Q: A lone arginine stands among acidic residues at this site on a DUF4065 domain-containing protein from the Terrabacteria group.

The target is: MPKVMFEYGLEPALNALAYLQQRVSGLTRLKAFKLLYLADKRHLELYGRPITGDRYVAMQNGPVPSNAYDYVTKEIGGGKDLPHFDEPDLEMFSDSEQEVLDEIISKYGRRGASALVELSHDSVWQRAWEEAEAKGKGSEPIPWERIIEHLVNGSDILMALLDD

The starting minibinder is: MDYEDLSREEREEVGRKILEKIFEKLKDKVPPELYEELRKKVFKEALKVMKRGLSQPEETLRRFVKMAFAPNPEAYRAVLEVFRELDR

Predicted structure:
Amino acid sequence: MPKVMFEYGLEPALNALAYLQQRVSGLTRLKAFKLLYLADKRHLELYGRPITGDRYVAMQNGPVPSNAYDYVTKEIGGGKDLPHFDEPDLEMFSDSEQEVLDEIISKYGRRGASALVELSHDSVWQRAWEEAEAKGKGSEPIPWERIIEHLVNGSDILMALLDD
Amino acid sequence: MDYEDLSREEREEVGRKILEKIFEKLKDKVPPELYEELRKKVFKEALKVMKRGLSQPEETLRRFVKMAFAPNPEAYRAVLEVFRELDR
């Protein structure tokens, strides 16, 4: 299986977190990361690219965007909180990215953290988590090509990404 | 000068020039109404993304074009042909 990589920038990822923080009441770190995963999957399904492009890892409570996780941990340490984000820069989002973030907020923003964890325990997370457990580790990478294969239109997306 | 060293305005202009070159070659290969619709959509969406510090800005733009044209198989094939011509 060819490796798939997407552009990742900390700037768009923090902008997405700021967007969520402004619009989702009581947003915890756990919820934010699950909403990002759902948004990245949804945008990938609809438009052939994720919003953030972060490198996801499987942890016990579902997929975690590793670069966003590292940033938040560096800023305020462990725990349930997010740092305060300034107003999101809406000019940094394409129209489709805002559309999907709004859809995810509408569908899932009021769900509890445990419900979002269960939604994020998809088959691709389960495969990677079993690998982590077998190795005695707390996490295992989830490659983008596996996430794409999980999607209903995954073979079409892979073909377009790899077709030069 | 690296793309990441450019201002947002300069990055947008780099993106615009790349897209103009691609769409110039596409113009006679796709139906005019489809061309105008997708050109408008791609320029609007992609130029916002091009303001970011990207490591591979042309690859990013080419993916935008491929994804926009993918629902139309003949137009999609024209896109791939244009990319091959540009890579010559």

How do they meet?

A: Mainly through the binder's second and third helices and the loop between them, which lie around that arginine, target R49. All structures and outcomes here are computed rather than measured, so real binding may differ.

Q: True or false: A70V in the binder strengthens binding.

A: True, predicted binding improves, making this the best design so far. In helix 3, alanine has no steady contact, whereas valine rests against target D156, probably filling a small gap. Binder K66 also settles against target A160.

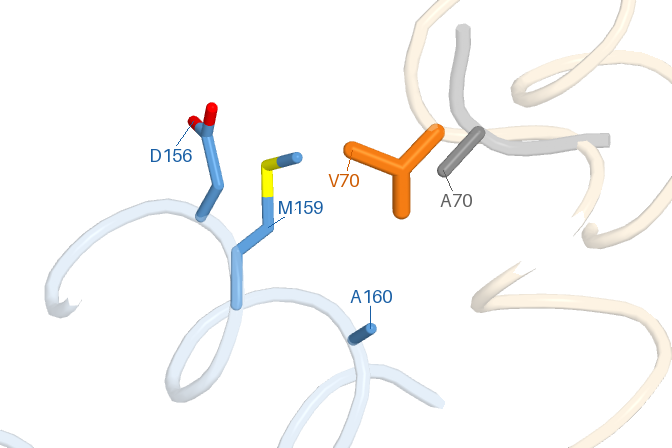
A70V near target D156, M159 and A160, with the old side chain gray, the new one orange and target residues blue. These views use one predicted model apiece and draw its polar contacts as dashes; only those that persist from model to model count as bonds in the text.

Q: Each mutant builds on the best design so far, then. Could R52A boost affinity?

A: No, predicted binding falls sharply, so R52 stays. This loop arginine forms a salt bridge with target E97 and a hydrogen bond to the target's M92 backbone. With alanine, the binder cannot be placed reliably, suggesting that these links outweigh repulsion from nearby target R49.

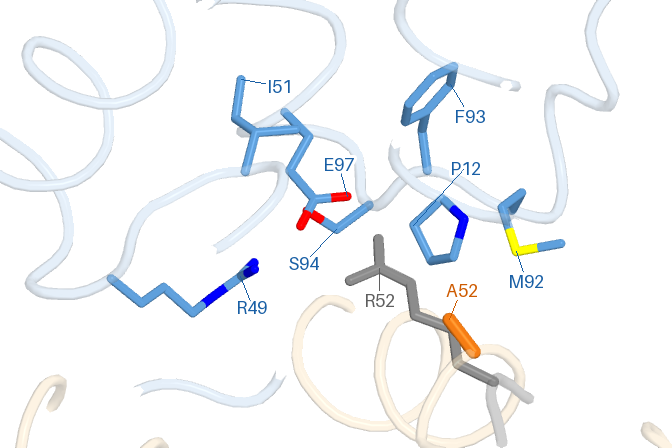
R52A, laid onto the earlier pose, near target R49, M92 and E97.

Q: Is the mutant with E45D, K51R and M67F predicted to be the better binder?

A: Yes, predicted better, and all three carry forward. In helix 2, the shorter D45 pairs with target R49 and no longer crowds the negative charge of target D95, while R51 keeps the salt bridge to target E91. In helix 3, F67 retains methionine's contacts with target G48 and I157 and adds L46, Y47 and A160. Charge pairing and broader packing may both help, but their effects are not separated.

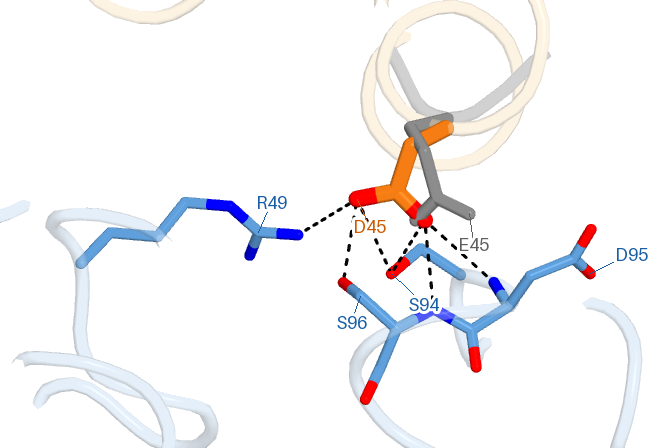
E45D beside target R49, S94, D95 and S96.

Q: T60Q with P71K would impair recognition of the target. True?

A: Not true; recognition is expected to improve, and both are kept. Neither old residue has a steady contact. Q60 in helix 3 now hydrogen-bonds to target E7, and loop residue K71 pairs with target D156. Either could help by complementing an acidic side chain.

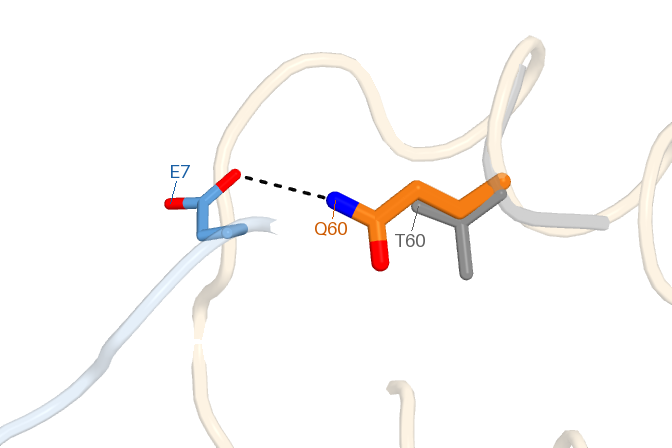
T60Q beside target E7.

Q: True or false: R52F, R63W, K71R and Y76L together strengthen binding.

A: False; modelled binding gets far weaker, and none is kept. F52 lies against target P12 and M92 but gives up the bridge to E97. W63 spreads from target L161 onto neighbouring hydrophobic residues, R71 loses target D156, and L76 in helix 4 loses target M159. The binder shifts, and its D45 sheds hydrogen bonds. Extra hydrophobic contact apparently cannot repay these losses.

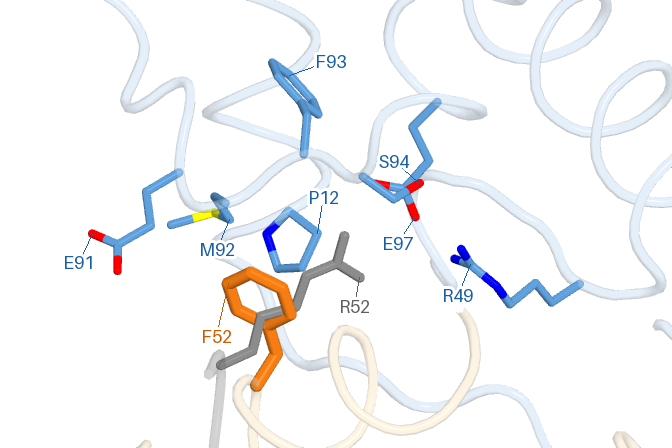
R52F near target P12, M92 and E97.

Q: Could E12A boost affinity?

A: No, predicted binding stays level, so E12 remains. Neither side chain at this helix 1 position steadily touches the target, which probably explains the indifference.

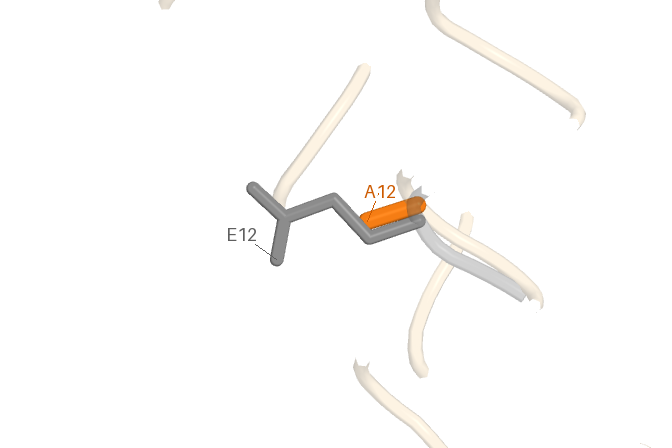
E12A, with no target residue close enough to draw.

Q: Is the mutant with R63A and K71P predicted to bind better?

A: No, predicted worse, and it is set aside. Alanine in helix 3 no longer reaches target L161, and proline cannot form lysine's salt bridge with target D156. Binder K44 and D45 also lose bonds to target D95. Either change could be responsible.

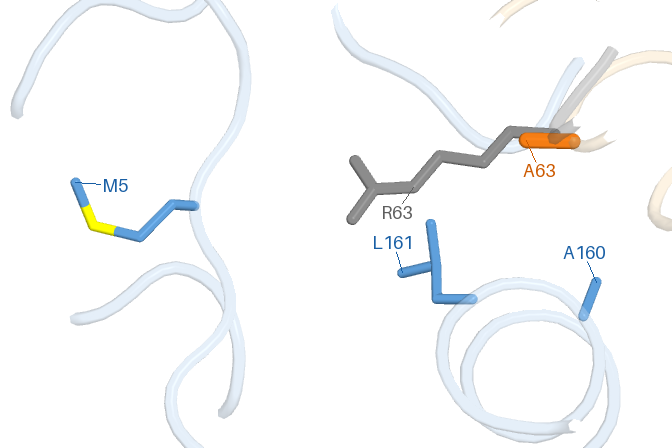
R63A near target M5, A160 and L161.

Q: E24D would impair recognition. True?

A: Not true; computed recognition holds steady, and E24 stays. This helix 1 position has no lasting target contact with either acid, so its length seems unimportant.

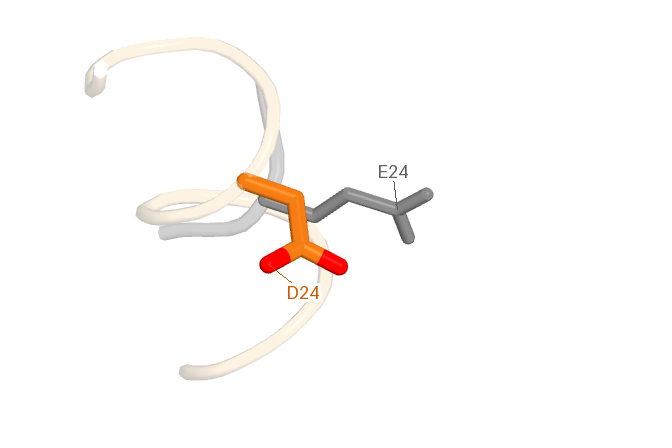
E24D, with no target residue within drawing range.

Q: True or false: K48R, F67L and Y76F together tighten binding.

A: False; predicted binding is much weaker, so all are dropped. In helix 2, R48 trades the salt bridge with target D95 for contacts with E91 and F93. The smaller L67 lets go of target L46, Y47 and I157. F76 still touches target M159 but lacks the hydroxyl that bonds to its backbone. Each loss may contribute.

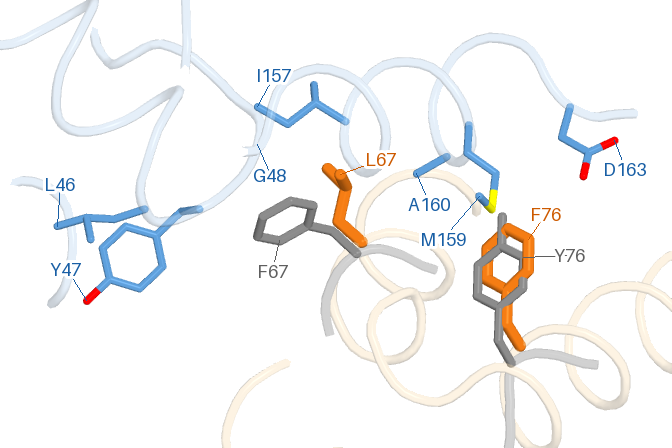
F67L and Y76F near target L46, Y47, I157 and M159.

Q: Could D2E, A46G, R63Q and F64M together raise affinity?

A: Yes, they are predicted to, and this becomes the best design so far. The contacts do not clearly explain why. Binder positions 2 and 46 have no steady contact before or after, while Q63 and M64 lean on target L161 and R49 respectively, as their predecessors do. Binder L80 gains contact with target D163, but binder Q60 loses its bond to target E7.

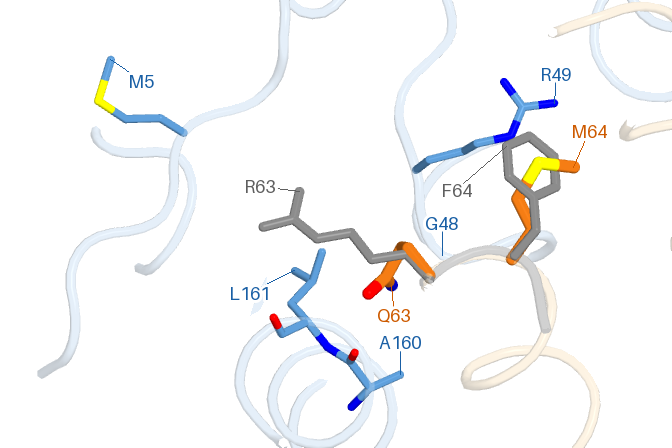
R63Q and F64M near target G48, R49 and L161.

Q: Is the F67I mutant predicted to be the better binder?

A: No, predicted worse, so F67 stays. Isoleucine keeps target Y47, G48 and A160 but misses L46 and I157. As the only change, it suggests that a short, branched side chain cannot span this patch as the flat ring does.

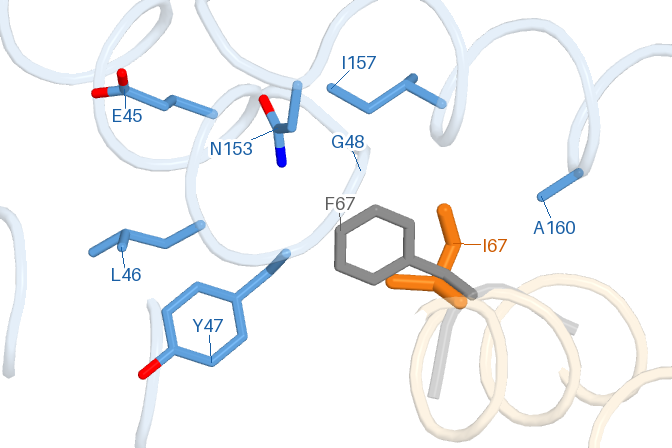
F67I among target L46, Y47, G48, I157 and A160.

Q: L54K with F67W would impair recognition. True?

A: True, recognition is expected to suffer, and neither is kept. In the loop, L54 rests on target E7, which lysine only grazes. W67 retains phenylalanine's contacts, adds target D156 and hydrogen-bonds to the backbone of target L46 and Y47. The loop change may outweigh those gains, or tryptophan may fit less well than its contacts suggest.

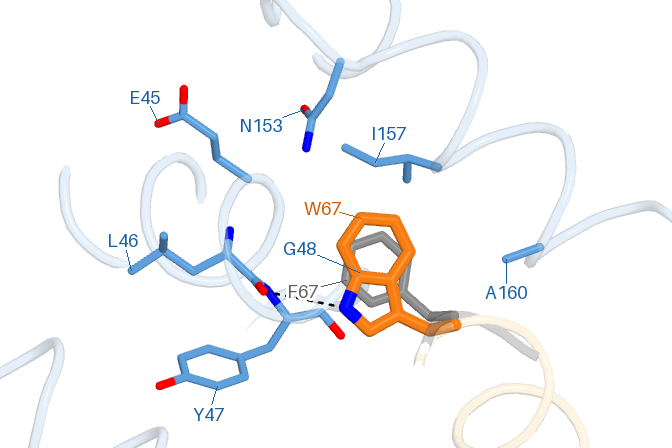
F67W among target L46, Y47, G48, I157 and A160.

Q: True or false: D45E, S55E and M64Q together strengthen binding.

A: False; modelled binding weakens, and the mutant is dropped. The longer E45 loses the bridge to target R49 and again sits near target D95, where repulsion is likely. In the loop, E55 keeps its backbone bond to target E7 but loses serine's side-chain bond. Q64 still touches target R49. The lost polar links are plausible causes, though neither is isolated.

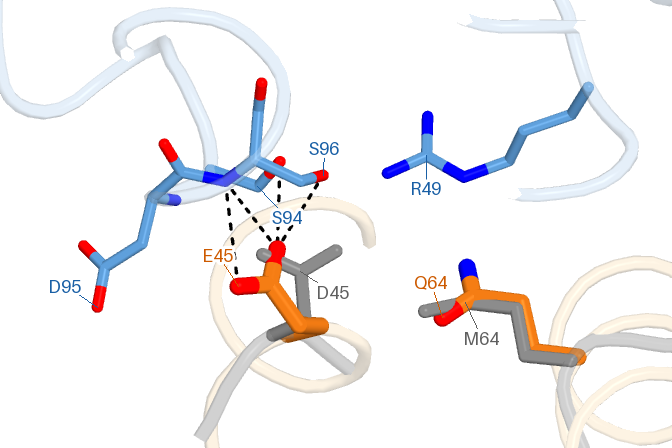
D45E and M64Q near target R49, S94, D95 and S96.

Q: Could L54G with F67I boost affinity?

A: No, predicted binding drops steeply, and neither carries forward. G54 scarcely meets target E7, I67 misses target L46 and Y47, and binder S55 and D45 lose hydrogen bonds. This fares worse than F67I alone, suggesting that glycine adds a cost, perhaps by loosening the loop.

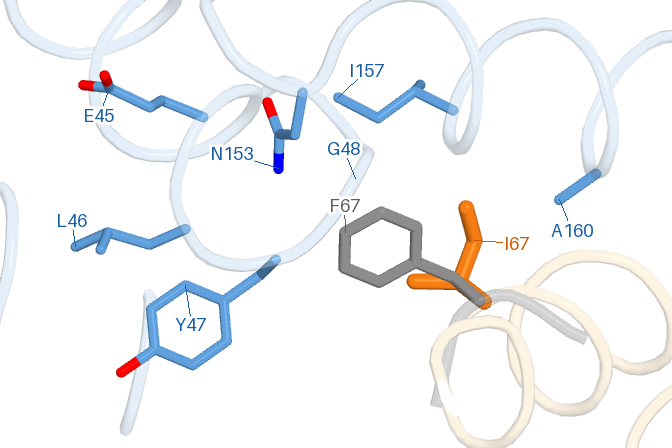
F67I in this double mutant, near target L46, Y47, I157 and A160.

Q: Is the mutant with L54R and V70D predicted to bind better?

A: No, predicted far worse, so it is set aside. R54 still rests on target E7 and adds a bond to its backbone. D70 loses valine's snug contact with target D156 and puts one acid near another. That repulsion is a plausible cause, although R54 may share the blame.

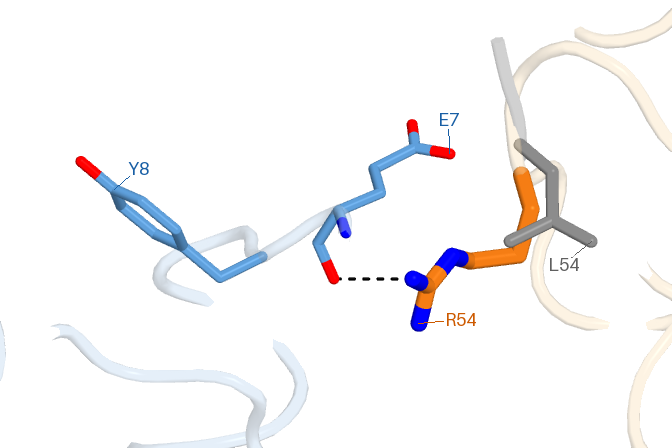
L54R beside target E7 and Y8.

Q: Which design is best overall?

A: The one combining D2E, E45D, A46G, K51R, T60Q, R63Q, F64M, M67F, A70V and P71K. It is predicted to bind far better than the start, with a confidently modelled interface.

Its sequence is: MEYEDLSREEREEVGRKILEKIFEKLKDKVPPELYEELRKKVFKDGLKVMRRGLSQPEEQLRQMVKFAFVKNPEAYRAVLEVFRELDR

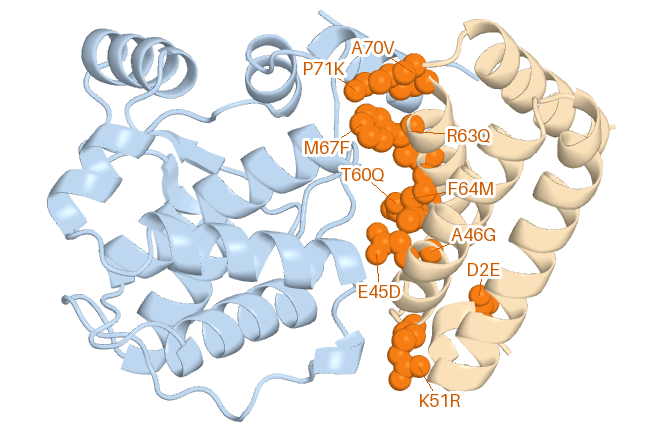
The final complex, with the target pale blue, the binder pale orange and side chains that differ from the start as orange spheres.

Q: What does this target want from a binder?

A: The predictions favor positive side chains facing the target's acidic stretch: binder R52 at target E97, binder K44 and K48 at target D95, and binder R51 at target E91. Among them, they favor a short acid at binder position 45, pairing with target R49 and bonding to S94 and S96.

They also favor phenylalanine at binder position 67, spanning target L46, Y47, G48, I157 and A160, with a small hydrophobic valine nearby at 70. Single changes support binder R52, F67 and V70. The case for binder D45, for L54 and S55 against target E7, and for Y76 against target M159 rests on combined changes.

The predictions argue against removing binder R52 or shrinking F67 and, less certainly, against replacing L54 or placing acids beside target E7 and D156. Added contacts alone do not guarantee better predicted binding.